# Substitutions in a nanobody modelled against a pterin-binding domain-containing protein

The target was a pterin-binding domain-containing protein, possibly represented here by a single domain. Its site comprised a helical stretch and a nearby loop leading into a strand.

Target sequence: MVTKALFVRLEAKPGKEQEVEDFLMGGLPLVEQEPATIAWFGLKIAPSVYGIFDAFPDDAGRKAHLSGKVAEALMAKAPELFAHSPEIMNIDVLAAKLPS

Starting nanobody (VHH, 120 residues): QVQLQESGGGLVQAGGSLRLSCAASGSVSRYYFMGWYRQAPGKEREQVAGIFFDGKTNYADSVKGRFTISRDNDTVYLQMNSLKPEDTAVYYCAAVARSDAPRRRLPFYWGQGTQVTVSS

Folding the sequences together gives this model.
Amino acid sequence: MVTKALFVRLEAKPGKEQEVEDFLMGGLPLVEQEPATIAWFGLKIAPSVYGIFDAFPDDAGRKAHLSGKVAEALMAKAPELFAHSPEIMNIDVLAAKLPS
Amino acid sequence: QVQLQESGGGLVQAGGSLRLSCAASGSVSRYYFMGWYRQAPGKEREQVAGIFFDGKTNYADSVKGRFTISRDNDTVYLQMNSLKPEDTAVYYCAAVARSDAPRRRLPFYWGQGTQVTVSS
Repeated sequence: MVTKALFVRLEAKPGKEQEVEDFLMGGLPLVEQEPATIAWFGLKIAPSVYGIFDAFPDDAGRKAHLSGKVAEALMAKAPELFAHSPEIMNIDVLAAKLPS
Repeated sequence: QVQLQESGGGLVQAGGSLRLSCAASGSVSRYYFMGWYRQAPGKEREQVAGIFFDGKTNYADSVKGRFTISRDNDTVYLQMNSLKPEDTAVYYCAAVARSDAPRRRLPFYWGQGTQVTVSS
């Protein structure tokens, strides 16, 4: 059951699009080590616009993710890859359908 | 507007120590993440250390065990021990403000930089 989520919007610098996609794919093995991250999606939204959407049982799980290994990698790479700071949106989940 | 001001750089012999400070405008509660990055001539800016909203820290492999990031109310510090000539760079303080969900295009906030030079 998930009650909290994040959406993170990431805008790639010109010419860095492939590296952002590689970064997002590389996030998967990092997040698989996070038991409180119930769902995690690396997203391509539009040319040069990417995102991460993820869901958690509660605020404690979300806070752990926000300072976890994916977040560390993101902050290390952000000046090289992104045109702007990552835009982090905290979300309350009103309804969810997940695999049983 | 976020303002970041570094201090503490200088010239030091290899094996020496320096402590960098970064004064930030407002309370540290305004920031999701603060960190130190460095740039040597002809190289890309690279992360040295970071500290998250909850106090968790991280370090580049090249500085683990030698550098320590810390913070108080409005200042972030970088204690640099056992300095090597390879640590010579301009060191920048940086910050990511706490998320303002309807606001896009916020910059990654940077200080002006402070020079660290480590002589052999």

All structures and binding outcomes were predicted in silico from a model of the interface, and none was measured. Numbering is sequential along each chain and follows no antibody scheme. Every substitution was made in the nanobody, on the best design so far (the incumbent).

Initially, CDR1 residues Y32 and F33 lay against target M75, while CDR2 covered the helical surface around target L66 and S67. CDR3 met the target's H84–S85 loop, and framework residues reached target M75, A76 and P79.

## Design 1: F52A/R103H

F52A/R103H was expected to be a much weaker binder than the starting nanobody. In CDR2, F52 had rested on target S67, A71, E72 and M75, whereas alanine only grazed E72, and the nanobody's Y32 and F53 lost their packing on target L66. In CDR3, H103 improved on the arginine's marginal contact, hydrogen-bonding to target E87 and packing against E87 and M89. Removing the broad aromatic surface probably outweighed that gain, although the substitutions were not tested separately.

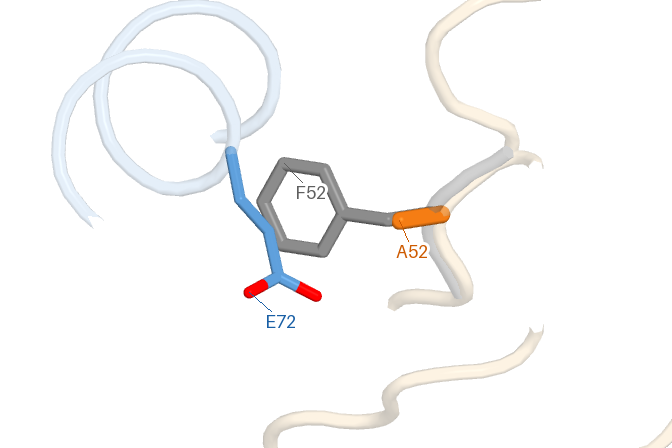
F52A near target E72, with the old binder overlaid on the new pose, the old side chain in gray, the new in orange and target residues in blue. These views use one predicted model apiece and draw its polar contacts as dashes; the discussion ignores those that don't recur across predictions.

## Design 2: R104Y

R104Y was predicted to boost binding and became the incumbent. This CDR3 arginine had scarcely reached target E87, but the tyrosine packed on target I88 and formed a backbone hydrogen bond with it. The nanobody's A101 and P102 also gained hydrogen bonds to target N90, while R105 stopped packing on target H84. An aromatic ring suits an isoleucine neighbour, and it may have helped CDR3 align with the target strand.

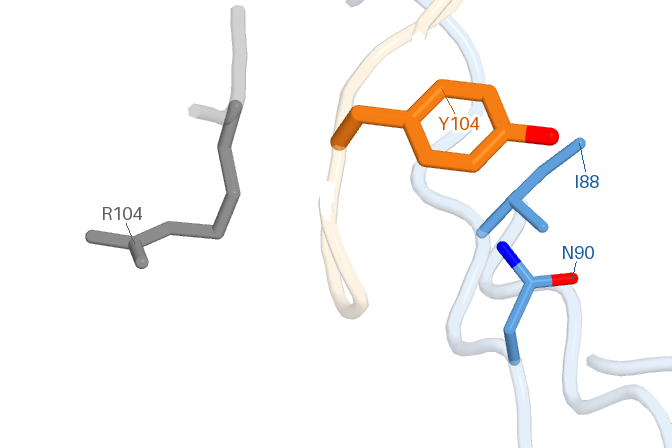
R104Y with target I88 and N90, the old binder superimposed on the new pose.

## Design 3: P107D

P107D ranked far lower than the R104Y incumbent. The CDR3 proline's packing on target S85 gave way to a hydrogen bond from the aspartate, and the nanobody's K56 and A101 lost hydrogen bonds to target S67 and N90, respectively. Proline restricts the backbone, so replacing it may have loosened the loop at a cost the new bond could not repay.

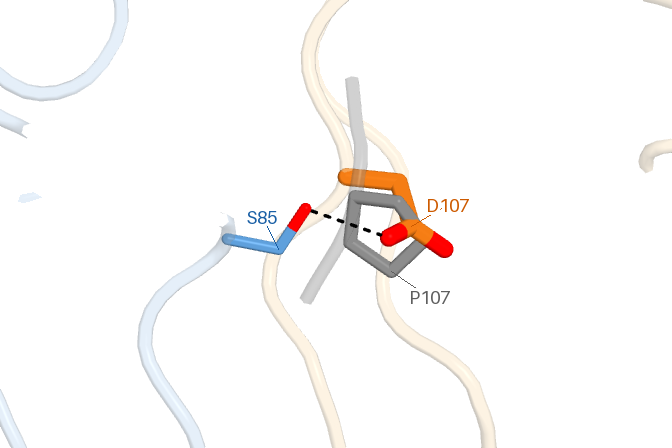
P107D beside target S85.

## Design 4: Y32W/L106T

By the model, Y32W/L106T was much less likely to bind. In CDR1, Y32 had hydrogen-bonded to the backbone of target L66 and packed on L66 and M75; tryptophan, lacking the hydroxyl, kept only the L66 packing. In CDR3, threonine gave up the leucine's packing on target P86 and I88, and its backbone bond moved from P86 to I88. The nanobody also lost its bonds to target N90 and the salt bridge from R103 to target E87. Either substitution could have been responsible.

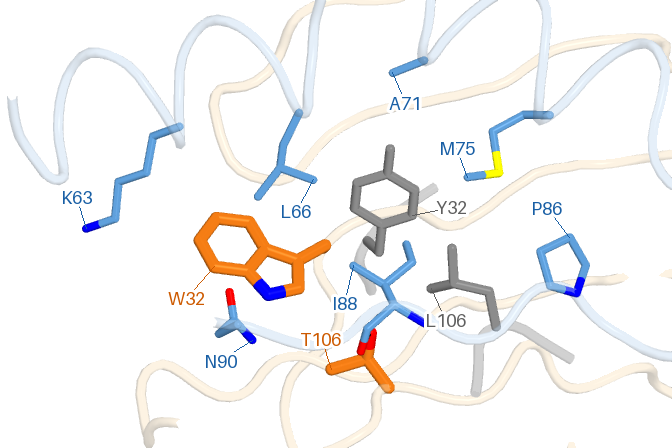
Y32W/L106T among target K63, L66, A71, M75, P86, I88 and N90.

## Design 5: R105Y/F108E

R105Y/F108E ranked far worse, and the model could not place it on the target with confidence. In the incumbent's CDR3, R105 had hydrogen-bonded to the backbone of target S85 and lain against E87, while F108 covered target M75, A78 and P79. Losing a positive charge beside a glutamate and bringing a carboxylate to a nonpolar patch were both plausible penalties, but no reliable contacts were available to check this.

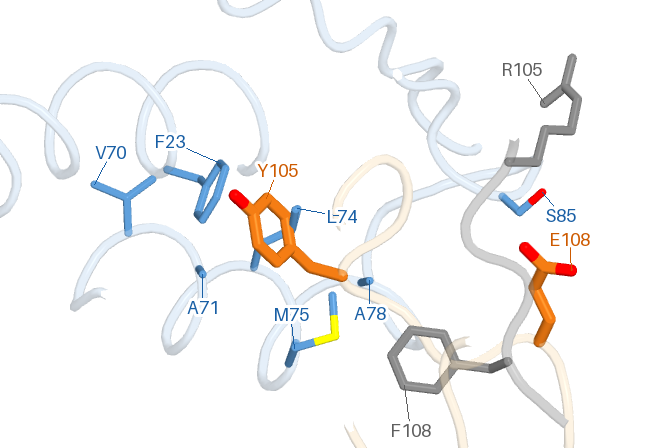
R105Y/F108E laid onto the incumbent's pose, with target F23, V70, A71, L74, M75, A78 and S85.

## Design 6: P102T/Y104V

P102T/Y104V was predicted to diminish binding. Both CDR3 positions kept their backbone hydrogen bonds, T102 with target N90 and V104 with target I88, but valine lacked the tyrosine's packing on I88. The shorter side chain may have mattered, as may the loss of proline's rigidity.

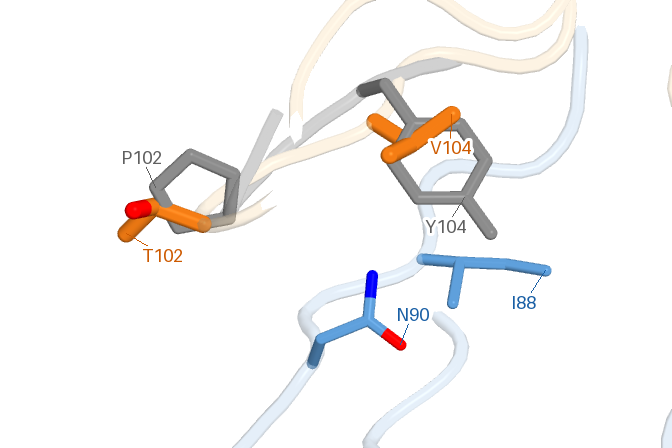
P102T/Y104V alongside target I88 and N90.

## Design 7: D54L

D54L ranked lower than the incumbent. The CDR2 aspartate had hydrogen-bonded to target S67, whereas leucine made no lasting contact, and neighbouring F53 came away from target K63, L66 and S67. The nanobody's K56 gained a salt bridge with target E72, apparently without compensating. A polar group at position 54 seemed to help seat CDR2.

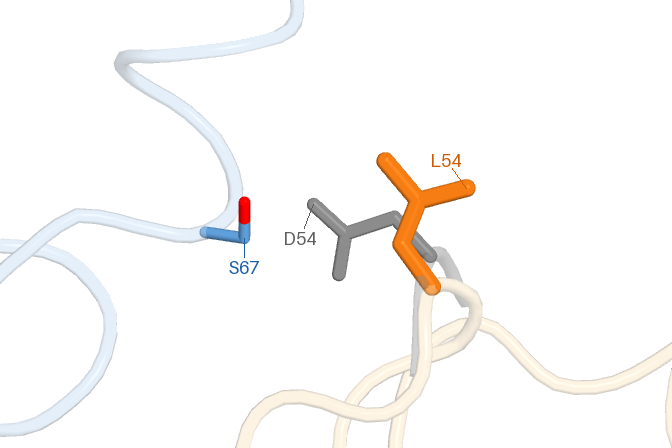
D54L near target S67.

## Design 8: L106M

L106M left predicted binding essentially unchanged, and the incumbent was retained. The CDR3 leucine had packed on target P86 and I88. In a shifted pose, methionine lay against target L66, I88 and N90, and its backbone bond went to I88 instead of P86. Framework E44 gained a salt bridge with target K13, while A101 and P102 lost their bonds to target N90. The flexible hydrophobic side chain appeared to permit a different but comparable arrangement.

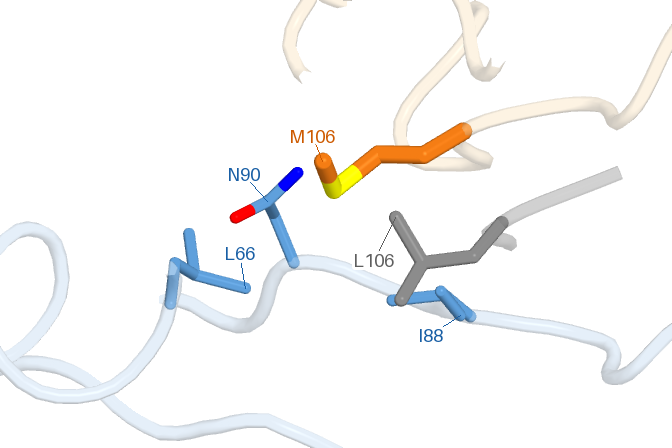
L106M with target L66, I88 and N90, the old binder overlaid on the new pose.

## Design 9: Y104L

With Y104L, the nanobody was expected to be a weaker binder. Like valine earlier, leucine preserved the backbone bond to target I88 without packing on that residue. The bond from nanobody A101 to target N90 also disappeared. Hydrophobicity alone thus seemed insufficient at this CDR3 position, where the ring's reach or flat face probably counted.

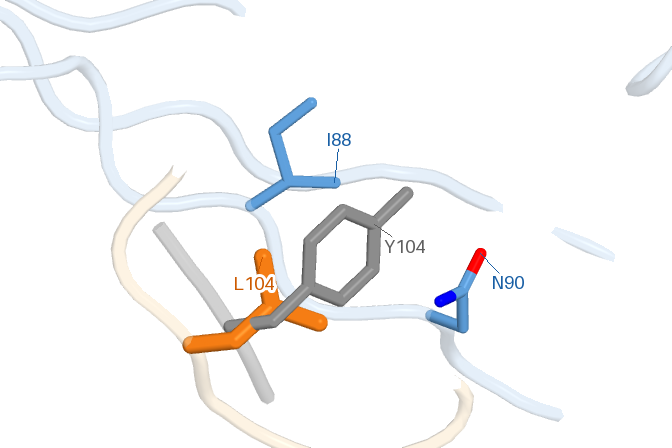
Y104L beside target I88 and N90.

## Design 10: F52S

F52S was predicted to diminish binding sharply. The phenylalanine's packing across target S67, A71, E72 and M75 shrank to a glancing contact with S67. Hydrogen bonds from nanobody Y32 to target L66 and from K56 to target S67 were lost too. This isolated substitution suggested that F52 both covered the helical surface and supported its neighbours.

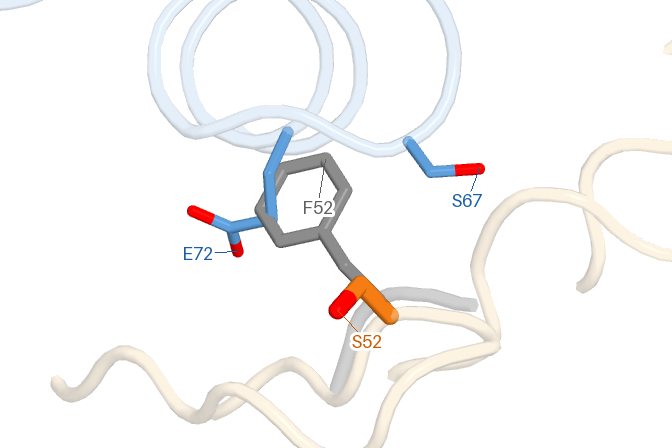
F52S with target S67 and E72, the old binder superimposed on the new pose.

## Design 11: F33V

F33V ranked worse. Valine at this CDR1 position still packed on target M75, and framework Y37 gained contact with target P79, so the contacts did not explain the decline. The smaller side chain may simply have covered the methionine less fully.

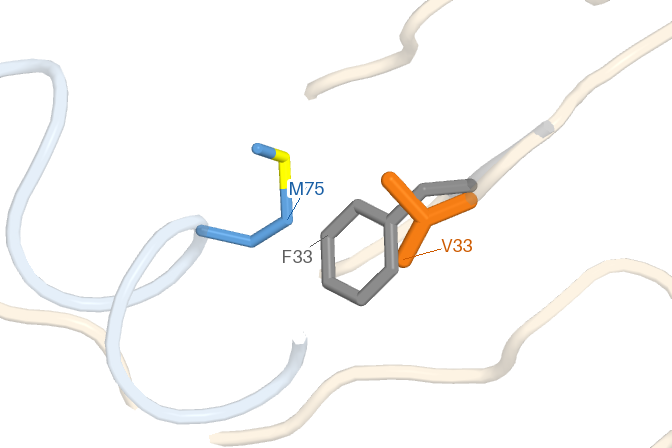
F33V against target M75.

## Design 12: F52I/F53Y

The model rated F52I/F53Y far less likely to bind. Isoleucine retained target S67 and E72 but no longer reached A71 or M75, and Y53 held none of the phenylalanine's contacts with target K63, L66 and S67. The nanobody's Y32, D54 and K56 also lost hydrogen bonds to the target. CDR2 appeared to have been unseated, though the share due to each substitution was unresolved.

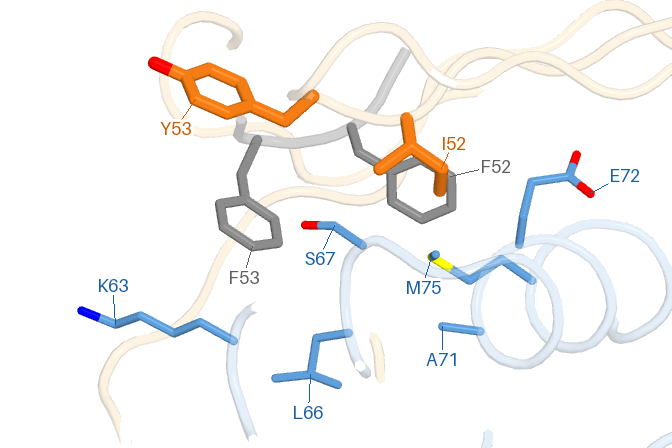
F52I/F53Y with target K63, L66, S67, A71, E72 and M75.

## Design 13: A101L/F108V

A101L/F108V ranked much lower. In CDR3, the backbone bond from A101 to target N90 dwindled to a faint contact with leucine. Valine at 108 made no stable contact where phenylalanine had covered target M75, A78 and P79. Uncovering that nonpolar patch was a likely cost, but a contribution from A101L could not be excluded.

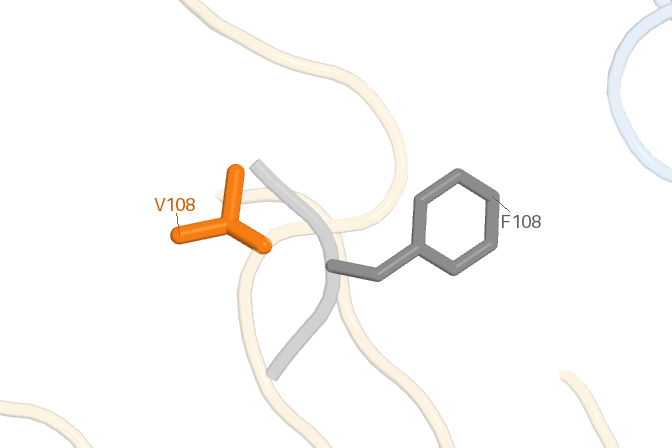
F108V, with the old binder overlaid on the new pose and no target residue close enough to draw.

## Design 14: F53W/A97P

F53W/A97P was expected to be a stronger binder and became the incumbent, carrying R104Y with it. In CDR2, tryptophan packed on target K63, L66 and S67, just as phenylalanine had. Neither alanine nor proline at CDR3 position 97 held a contact with the target, and nanobody P107 ceased to pack on target S85. The contacts therefore left the gain unexplained. A larger ring may have buried more surface, or the new proline may have stiffened the base of CDR3.

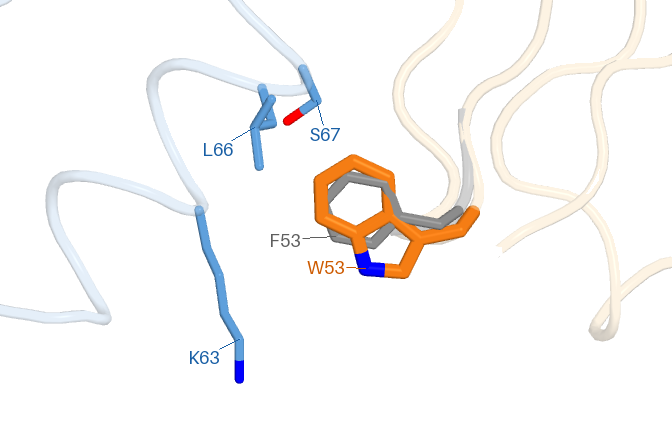
F53W against target K63, L66 and S67.

## Design 15: P102I

P102I ranked far worse than the R104Y/F53W/A97P incumbent. The CDR3 proline had formed a backbone bond with target N90, whereas isoleucine made no persistent contact. The pose shifted, separating nanobody W53 from target K63 and removing the packing of R103 on target E87. Proline may have favored a loop shape suited to the strand, although threonine had kept the same bond in design 6.

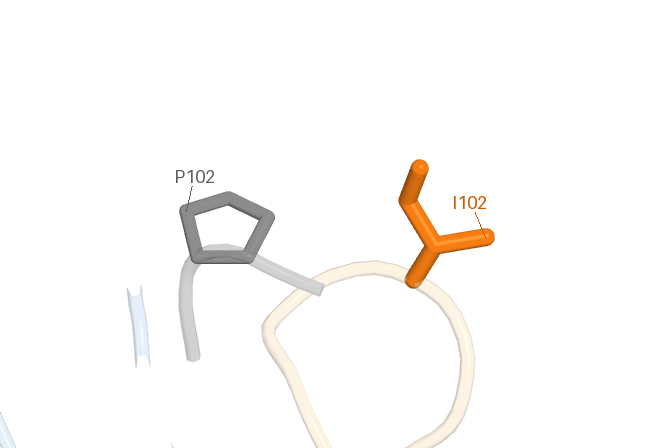
P102I, with the old binder superimposed on the new pose and no target residue near enough to draw.

## Design 16: D54N

D54N ranked about level with the incumbent and was not carried forward. Asparagine preserved the hydrogen bond to target S67, while nanobody K56 switched its own bond to that serine's backbone. Together with D54L, this suggested that position 54 needed hydrogen-bonding capacity more than negative charge.

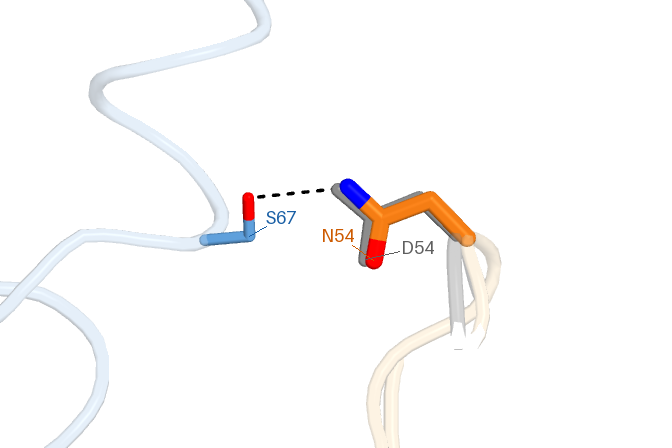
D54N beside target S67.

## Design 17: F52W/L106M

For F52W/L106M, the model predicted greatly diminished binding. W52 contacted the same target residues as phenylalanine, and M106 kept the backbone bond to target P86 and the packing on I88 while adding M75. Only the salt bridge from nanobody R105 to target E87 was lost, which hardly explained so large a drop. Because L106M alone had been neutral, a poor fit of the bulkier ring was the likelier cause, although that comparison involved an earlier incumbent.

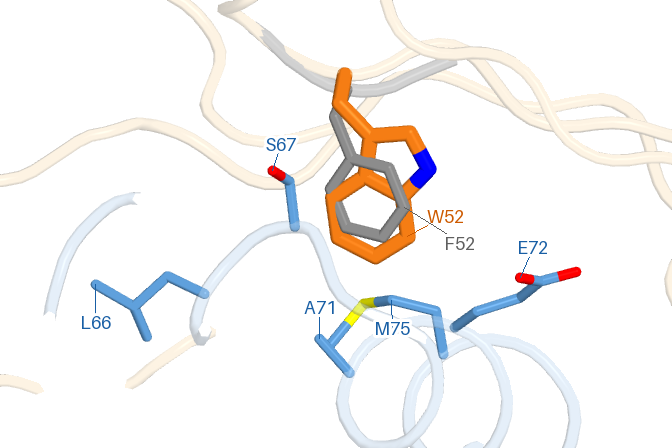
F52W with target L66, S67, A71, E72 and M75.

## Final design

The best design overall was design 14, which carried F53W/A97P/R104Y. It ranked far better than the starting nanobody, and its interface was predicted with confidence.

Final sequence: QVQLQESGGGLVQAGGSLRLSCAASGSVSRYYFMGWYRQAPGKEREQVAGIFWDGKTNYADSVKGRFTISRDNDTVYLQMNSLKPEDTAVYYCAAVPRSDAPRYRLPFYWGQGTQVTVSS

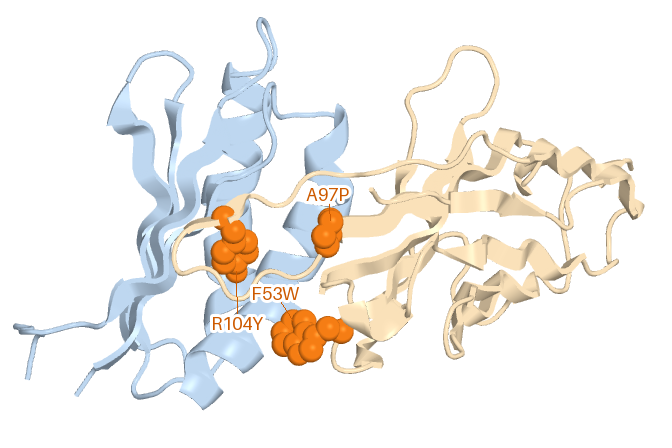
The final complex, with the target in pale blue, the binder in pale orange and side chains that differ from the start as orange spheres.

## What the predictions favored

On the target's helical surface, the predictions favored aromatic cover: nanobody F52 over target S67, A71, E72 and M75, with Y32 and F33 also meeting M75 and F108 spanning M75, A78 and P79. Phenylalanine was preferred at 52, where every design carrying a smaller or larger residue ranked far lower. Tryptophan at 53, against target K63 and L66, was favored together with proline at 97. Position 54 called for a hydrogen-bonding partner for target S67, either aspartate or asparagine.

Along the target strand, the model favored backbone pairing of nanobody positions 102, 104 and 106 with target N90, I88 and P86. The best design supported this with tyrosine at 104, leucine at 106 (where methionine alone was tolerated), and R103 and R105 forming salt bridges with target E87. The predictions argued against shrinking the interface aromatics, placing leucine at 54, or replacing the prolines at 102 and 107.